The site on this phage tail protein posed a problem of mixed chemistry. Its helices and loops offered small nonpolar side chains and exposed backbone among charged groups, so an antibody had to fit closely while leaving the polar atoms with partners or water.

Target sequence: MTRGTDLTADIKANLELINPAAGYYTDLKGVFELRAAKDNQPMPFALLAWQDDATEKRGLRDAQRLRSYAVQGVFPSEAALADLEKFHFDVLRALGYGARVFGRPINAVIVGDSAEIEPAIDGSTKTTITITLEARYTEAYA

Starting antibody Fv: VH: EVQLQQSGAELVKPGASVKISCKASGYTFTDPAMNWVKQSRGKSLEWIGYISPDNGNTNYNQRFKGKATLTVDKSSSTAYIQLNSLTSEDSAVYYCARIGIYDGELQAYWGQGTSVTVSS VL: DIVMTQTTSSLSASLGDRVTISCRASQDKALAVNWYQQKPDGTVKLLLYYNNNLASGVPSRFSGSGSGTDYSLTISNLEPEDIATYYCQQLRSSSLTFGGGTKLEIK

A model of the two together, with the target as the first chain:
């Protein structure tokens, strides 16, 4: 497997720790890559993808890469702002942001993050928060 | 000081219901969920489900749907489990447990357990 | 559901020994595993969380490791207070299953 593929799997595994029995706030019902959630998937759930992956530094047989992951929390339209804020907190904690690595280390450094809330509009049944995470990792090509 | 005090032992007949309480003190009760765990005599622990005290939302292990009902009373900082249609297979010790991340560490506190004996 | 199996149900060891308690998952997934100690009086406490993080107040003679399907708890320099039953719990599956437990006795 590639190091980029392993990185995605490790990020997904750590996000799957997000539930109250494991000490998190959000009762996250599942984590799905791209749009792999079923139409009737219980909420809240998360979608994981990356939006951009670019070389920062090229070596002889490897490259240091910067990959922008998007973690999109999908909530009922009536979700409180506090619920989305708790999910934002849970995601950053699950990925080892700050001083402590929970569970599995990921083979990357999270060097930046941002978040945007898209509230429900015009009869939509969903409110979303998209958390963008910038991961620096090294890929080997030889 | 965090404490979870459970109600006392119950001796009940088959077909009856029982309600076990778990009174929390020493922390903000609306923190992360209250978990419930079953332990049959000489057997392993089984996770029953959890309830979030702030909104009452529950999540149950499939094996306990219809058997267990979790509730909370915020005013008394007390969580409850009700067990219905009791059989001898429900004889066990039942624990409440609070799990949360505080100061960058996972902390877990368990109640003392409540023995339920179902006897004809 | 992910089933957690502790194949050793009972283990005897001498004071000062190094003891390893095993827990095997039914699926090769990147699991997060907690370890609990249950004393003979029924008191339960967290020893290790997320595989290898020591819980507050737990002596450093306790350690954890594992990946894939194989997880373990190691007690170095066994002491009398370590008489207990030890349970693993997986945290990734929504069923949050426990292992069957390993009872540790001192010879």
């Amino acid at each position: 497997m590639t190091r980029g593929t392993d990185l995605t799997a490790d990020i997904k595994a750590n996000l799957e720790l997000i539930n109250p029995a494991a000490g998190y706030y959000t009762d996250l019902k599942g984590v799905f890559e791209l749009r792999a959630a079923k139409d009737n998937q219980p909420m809240p759930f998360a979608l994981l993808a990356w939006q951009d992956d670019a070389t920062e530094k090229r070596g002889l047989r490897d490259a240091q890469r910067l990959r922008s992951y998007a973690v999109q929390g999908v909530f009922p339209s009536e979700a409180a702002l506090a619920d989305l804020e708790k999910f934002h907190f849970d995601v950053l904690r699950a990925l080892g942001y700050g001083a402590r690595v929970f569970g599995r280390p990921i083979n990357a450094v999270i060097v930046g993050d941002s978040a945007e809330i898209e509230p429900a509009i015009d009869g939509s049944t969903k409110t979303t928060i998209t958390i963008t995470l910038e991961a620096r990792y090294t890929e080997a090509y030889a | 000081e965090v404490q979870l005090q459970q109600s006392g032992a119950e001796l009940v007949k088959p077909g009856a219901s029982v309600k076990i309480s778990c009174k929390a003190s020493g922390y903000t009760f609306t923190d992360p969920a209250m978990n419930w765990v079953k332990q049959s005599r000489g057997k392993s622990l089984e996770w029953i489900g959890y309830i979030s005290p702030d909104n009452g939302n529950t999540n149950y292990n499939q094996r306990f749907k219809g058997k267990a009902t979790l509730t909370v009373d915020k005013s008394s900082s007390t969580a409850y489990i009700q067990l219905n249609s009791l059989t001898s297979e429900d004889s066990a010790v039942y624990y409440c447990a609070r799990i949360g991340i505080y100061d960058g560490e996972l902390q877990a506190y368990w109640g003392q357990g409540t023995s339920v004996t179902v006897s004809s | 559901d992910i089933v957690m199996t502790q194949t050793t149900s009972s283990l005897s060891a001498s004071l000062g020994d190094r003891v390893t308690i095993s827990c095997r998952a039914s699926q090769d997934k990147a699991l997060a595993v907690n370890w609990y100690q249950q004393k003979p009086d029924g008191t339960v406490k967290l020893l290790l969380y997320y595989n290898n993080n020591l819980a507050s107040g737990v002596p450093s003679r306790f350690s954890g490791s594992g990946s894939g399907t194989d997880y373990s708890l190691t007690i170095s320099n066994l002491e009398p207070e370590d008489i207990a039953t030890y349970y693993c719990q997986q945290l990734r599956s929504s069923s949050l299953t426990f292992g069957g437990g390993t009872k540790l006795e001192i010879k």

All structures were computed, and every outcome reflects a model's assessment of the interface rather than a measurement. Numbering runs sequentially along each chain. Antibody residues are labelled heavy-chain or light-chain, and other numbered residues belong to the target. Each variant was built on and compared with the baseline, the best design up to that point.

## Variant 1

Isoleucine went in place of heavy-chain Pro32, which grazed the target's Gly23, and lysine in place of heavy-chain Tyr50, which rested against Pro20 and Ala21 and hydrogen-bonded to Asp27. The predicted effect was strongly negative. No reliable binding pose emerged, though the lost aromatic surface was a plausible cause.

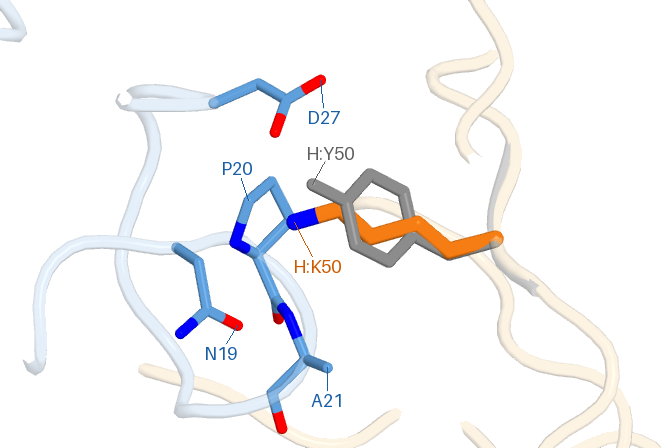
Lysine (orange) in place of heavy-chain Tyr50 (gray), overlaid on the earlier pose beside target Pro20, Ala21 and Asp27 (blue). Dashes in these pictures mark polar contacts in a single prediction; the discussion ignores those that don't recur across predictions.

## Variant 2

This variant had valine in place of heavy-chain Ile99, which skimmed Pro20 through Gly23, and histidine in place of heavy-chain Ile101, which lay against Gly23 and Tyr24. The pair was predicted to stabilize the complex and became the baseline. Valine settled against Ala22 and Gly23. Histidine kept its predecessor's contacts and added hydrogen bonds to Arg93 and the Gly23 backbone, suggesting that its flat, polar ring suited this mixed patch.

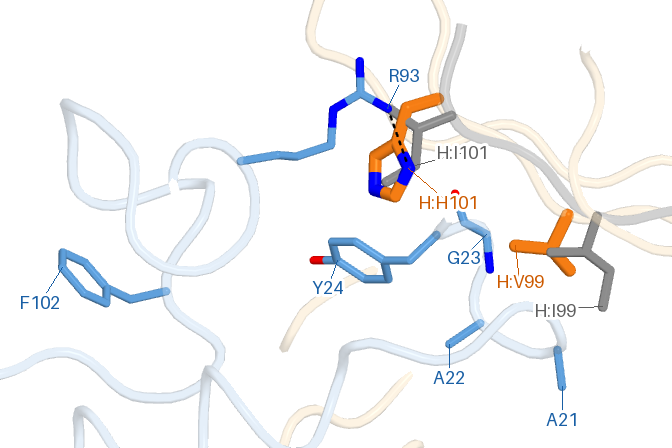
Valine and histidine in place of heavy-chain Ile99 and Ile101, near target Ala22, Gly23, Tyr24 and Arg93.

## Variant 3

Aspartate went in place of heavy-chain His101, the partner of Gly23, Tyr24 and Arg93, and methionine in place of light-chain Asn53, then only brushing Arg100. These changes were predicted to destabilize the complex greatly. Aspartate formed a salt bridge with Arg93 and met Phe102 but left Gly23 and Tyr24, while methionine made little contact. Charge pairing apparently could not replace the lost fit.

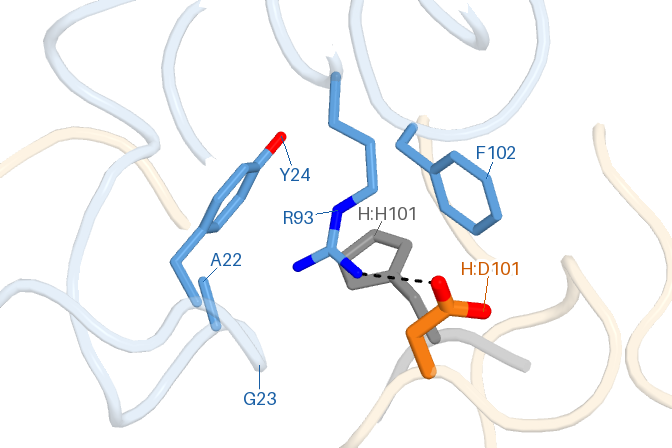
Aspartate in place of heavy-chain His101, near target Gly23, Tyr24, Arg93 and Phe102.

## Variant 4

Phenylalanine was introduced in place of both heavy-chain His101, with its bonds to Gly23 and Arg93, and light-chain Leu91, which lightly touched Glu16, Leu17, Asn19 and Ala22. The predicted effect was positive, and both changes were carried forward. The heavy-chain ring covered Gly23, Tyr24, Arg93 and Ala99, and the light-chain ring engaged Leu17, Asn19 and Ala22. Broader packing probably outweighed the loss of histidine's hydrogen bonds.

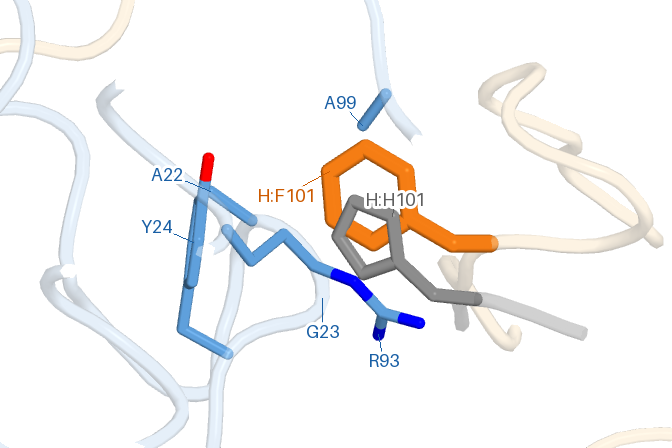
Phenylalanine in place of heavy-chain His101, near target Gly23, Tyr24, Arg93 and Ala99.

## Variant 5

Next came glutamine in place of heavy-chain Asn35, hydrogen-bonded to the Ala21 backbone, and methionine in place of heavy-chain Leu106, which grazed Ala22. A large destabilization was predicted. Glutamine kept the bond and methionine remained peripheral. Light-chain packing against Asn19 and Ala13 was lost as other contacts formed, leaving the size of the penalty unexplained.

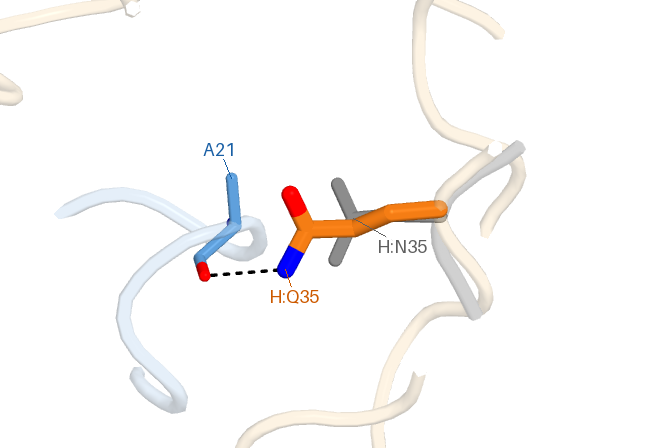
Glutamine in place of heavy-chain Asn35, beside target Ala21.

## Variant 6

Glutamate went in place of heavy-chain Asp54, salt-bridged to Lys86, and leucine in place of light-chain Ala30, which scarcely reached Phe102. Predicted to stabilize the complex, this variant became the baseline. Glutamate preserved the bridge, leucine lay along the helix at Ala9, Asp10 and Ala13, and light-chain Tyr49 and Tyr50 gained contacts with Arg100. The added helix coverage was a likely benefit, although neither change was tested alone.

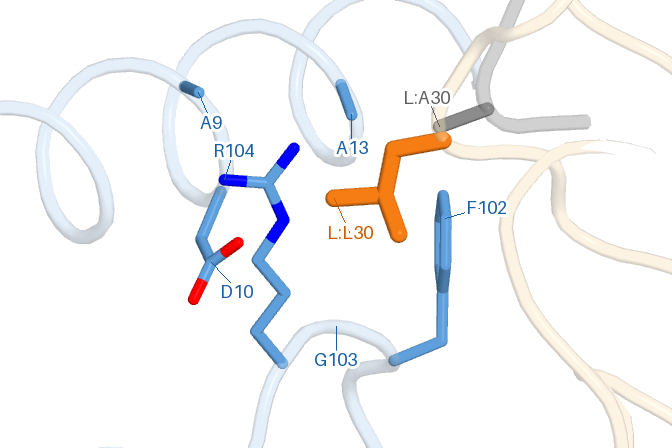
Leucine in place of light-chain Ala30, near target Ala9, Asp10, Ala13 and Phe102.

## Variant 7

The changes were valine in place of heavy-chain Gly100, which brushed Gly23, and tyrosine in place of heavy-chain Phe101, which covered Gly23, Tyr24, Arg93 and Ala99. Their predicted effect was sharply negative. Tyrosine held only Arg93, and Arg100 lost its links to heavy-chain Glu105 and light-chain Tyr49. Either the added hydroxyl or the loss of glycine's flexibility may have shifted the antibody loop.

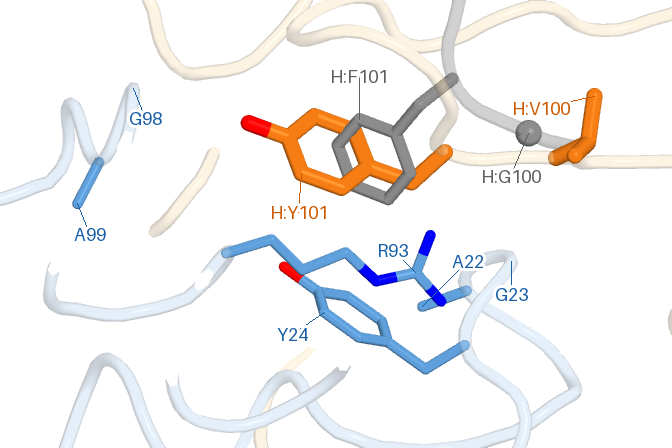
Valine and tyrosine in place of heavy-chain Gly100 and Phe101, near target Gly23, Tyr24 and Arg93.

## Variant 8

Asparagine went in place of heavy-chain Tyr50, the partner of Pro20, Ala21 and Asp27, and leucine in place of light-chain Phe91, which spanned Leu17, Asn19 and Ala22. The complex was predicted to be much less stable. Asparagine hardly reached the target, leucine retained only Ala22, and heavy-chain Asn35 released Ala21. The smaller side chains seemed unable to enclose this target loop.

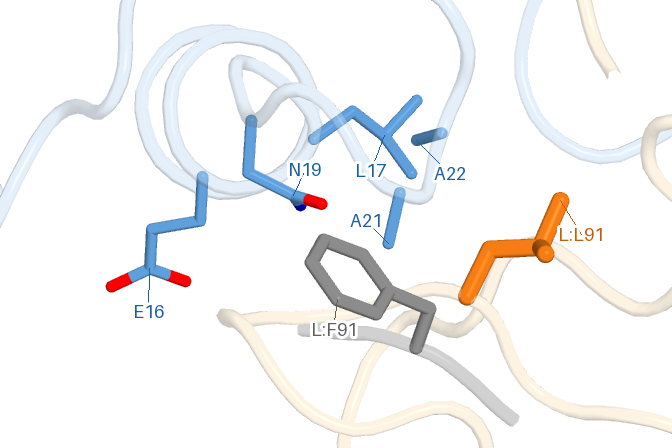
Leucine in place of light-chain Phe91, near target Leu17, Asn19 and Ala22.

## Variant 9

This variant carried tyrosine in place of heavy-chain Val99, which touched Ala22, and isoleucine in place of light-chain Phe91, which met Leu17, Asn19 and Ala22. The predicted effect was negative. Tyrosine added Ala21, but isoleucine kept only Leu17, and the salt bridge to Arg100 disappeared. A ring on the heavy chain apparently did not compensate for one removed from the light chain.

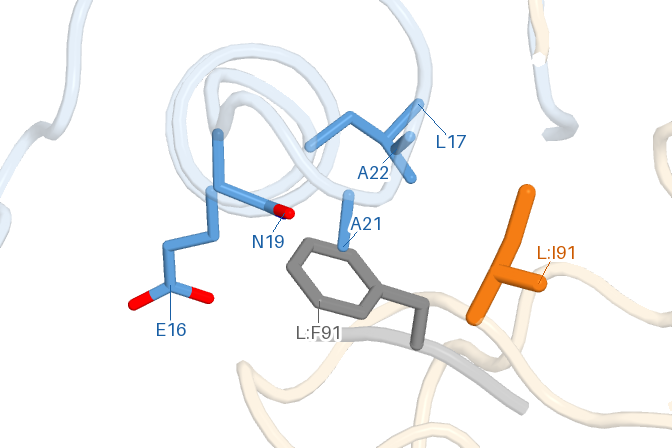
Isoleucine in place of light-chain Phe91, near target Leu17, Asn19 and Ala22.

## Variant 10

Threonine went in place of heavy-chain Glu105, salt-bridged to Arg100, and glycine in place of light-chain Ala32, nestled against Leu17 and Phe102. Together they were predicted to destabilize the complex severely. Neither new residue kept a consistent hold on the target, so the cost probably came from giving up a charge pair and a well-placed methyl group at once.

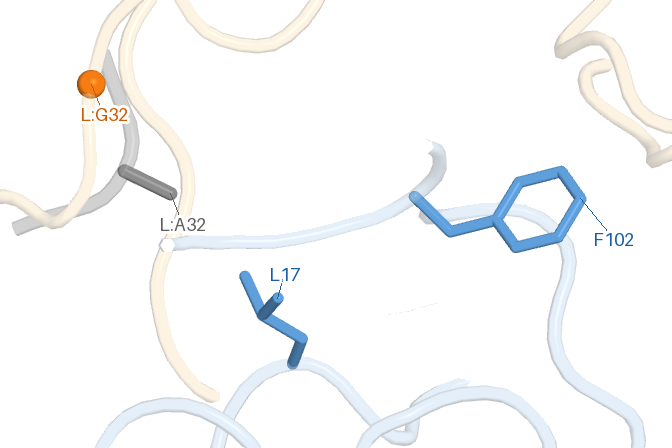
Glycine in place of light-chain Ala32, near target Leu17 and Phe102.

## Variant 11

Glycine was tried in place of heavy-chain Asn35, bonded to Ala21, with leucine in place of heavy-chain Phe101, which covered Gly23, Tyr24, Arg93 and Ala99. A strongly negative effect was predicted. Glycine made no lasting contact, leucine kept only Tyr24 and Arg93, and the Arg100 salt bridge broke. Both side chains may have been too small to preserve the fit.

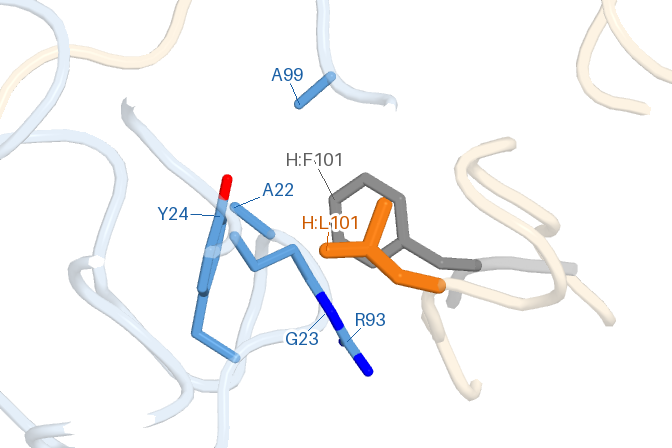
Leucine in place of heavy-chain Phe101, near target Gly23, Tyr24, Arg93 and Ala99.

## Variant 12

Glutamate went in place of heavy-chain Phe101, seated by Tyr24 and Arg93, and tryptophan in place of light-chain Asn53, now hydrogen-bonded to Arg100. The pair was predicted to destabilize the complex greatly. The antibody could not be placed with confidence, so a penalty from buried charge or added bulk remained conjecture.

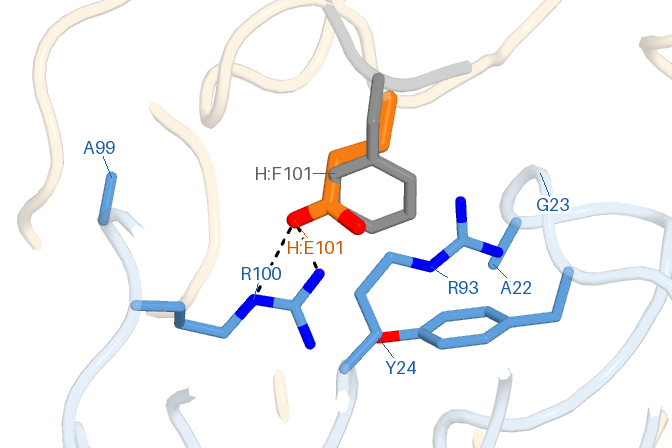
Glutamate in place of heavy-chain Phe101, near target Tyr24, Arg93 and Ala99.

## Variant 13

Here tryptophan stood in place of heavy-chain Val99, which touched Ala22, and aspartate in place of heavy-chain Phe101, the cover for Gly23, Tyr24, Arg93 and Ala99. The predicted effect was large and negative. Tryptophan made only glancing contacts, and aspartate met just Arg93 and Phe102. The former may have been too bulky to seat, and the latter too short and polar to replace a ring.

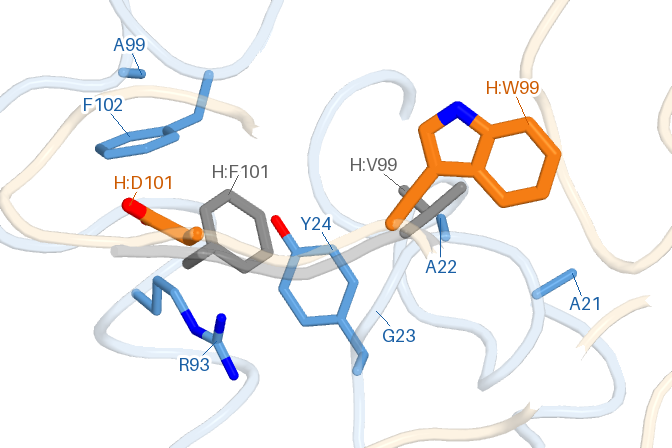
Tryptophan and aspartate in place of heavy-chain Val99 and Phe101, near target Ala22, Tyr24, Arg93 and Phe102.

## Variant 14

Tryptophan went in place of heavy-chain Glu54, paired with Lys86, and phenylalanine in place of light-chain Ala32, which touched Leu17 and Phe102. The changes were predicted to destabilize the complex. Phenylalanine reached Ala13, Asn14, Leu17 and Gly103, but the Lys86 bridge vanished and light-chain Tyr49 left Arg100. The extra packing seemingly did not repay those losses.

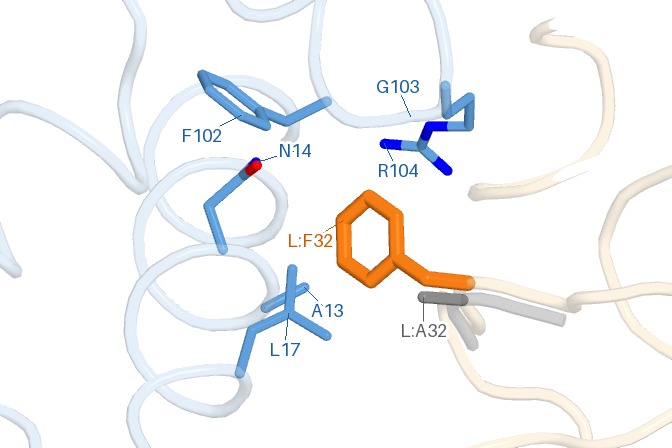
Phenylalanine in place of light-chain Ala32, near target Ala13, Asn14, Leu17 and Gly103.

## Variant 15

This variant put tyrosine in place of light-chain Asn53, bonded to Arg100, and asparagine in place of light-chain Phe91, set against Leu17, Asn19 and Ala22. Its predicted effect was negative. Tyrosine touched Arg100 without the hydrogen bond, and asparagine merely skimmed the ring's former partners. Either loss could have been responsible.

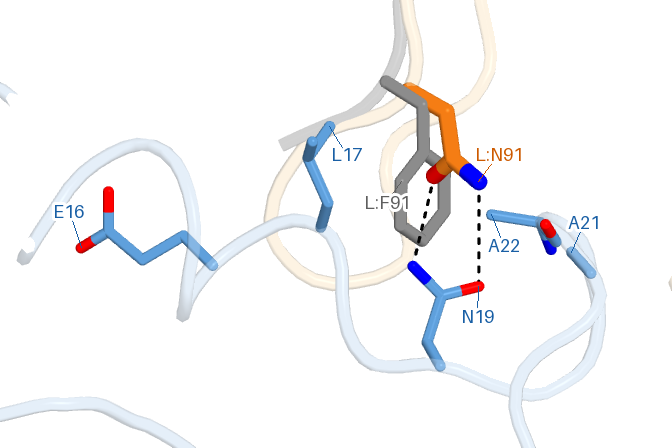
Asparagine in place of light-chain Phe91, near target Leu17, Asn19 and Ala22.

## Variant 16

Methionine went in place of heavy-chain Tyr50, which engaged Pro20, Ala21 and Asp27, and glutamate in place of heavy-chain Val99, beside Ala22. Severe destabilization was predicted, with no dependable pose. Removing the phenol ring while bringing a charge to a nonpolar contact was a possible explanation.

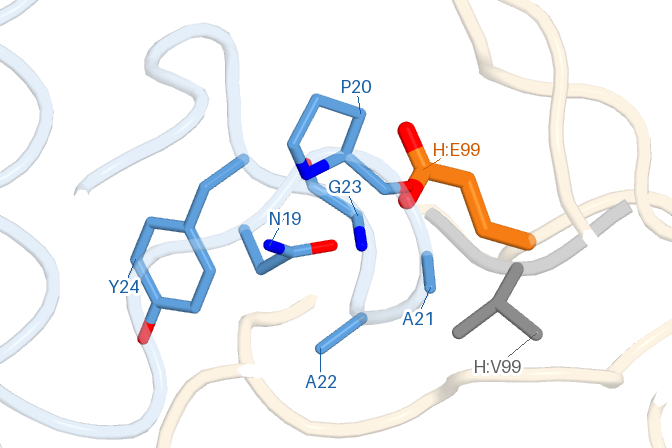
Glutamate in place of heavy-chain Val99, overlaid on the earlier pose near target Ala21, Ala22 and Gly23.

## The resulting design

Variant 6 was the best overall, with a confidently modelled interface and a complex predicted to be far more stable than the starting one. It carried heavy-chain Glu54, Val99 and Phe101 and light-chain Leu30 and Phe91.

Final sequence: VH: EVQLQQSGAELVKPGASVKISCKASGYTFTDPAMNWVKQSRGKSLEWIGYISPENGNTNYNQRFKGKATLTVDKSSSTAYIQLNSLTSEDSAVYYCARVGFYDGELQAYWGQGTSVTVSS VL: DIVMTQTTSSLSASLGDRVTISCRASQDKLLAVNWYQQKPDGTVKLLLYYNNNLASGVPSRFSGSGSGTDYSLTISNLEPEDIATYYCQQFRSSSLTFGGGTKLEIK

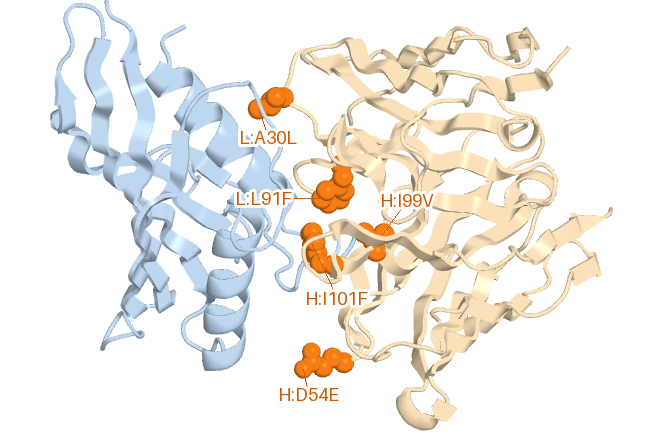
The final complex, with the target pale blue, the antibody pale orange and the changed side chains as orange spheres.

## What the site favored

Because changes came in pairs, preferences at single positions remained inferences. The predictions favored aromatic rings around the target segment from Leu17 to Tyr24: tyrosine at heavy-chain position 50, which also bonded to Asp27, and phenylalanine at heavy-chain 101 and light-chain 91. Compact nonpolar residues suited heavy-chain 99 and light-chain 32, while leucine at light-chain 30 reached the helix.

The favored polar contacts were heavy-chain Asn35 with the Ala21 backbone, acids at heavy-chain 54 and 105 with Lys86 and Arg100, and light-chain Tyr49 and Asn53 with Arg100. The predictions argued against removing the rings, enlarging the compact residues into aromatics, sacrificing the salt bridges, or placing an acid at heavy-chain 99 or 101. Even conservative changes, such as glutamine at heavy-chain 35 or tyrosine at heavy-chain 101, appeared only in variants predicted to bind much more weakly.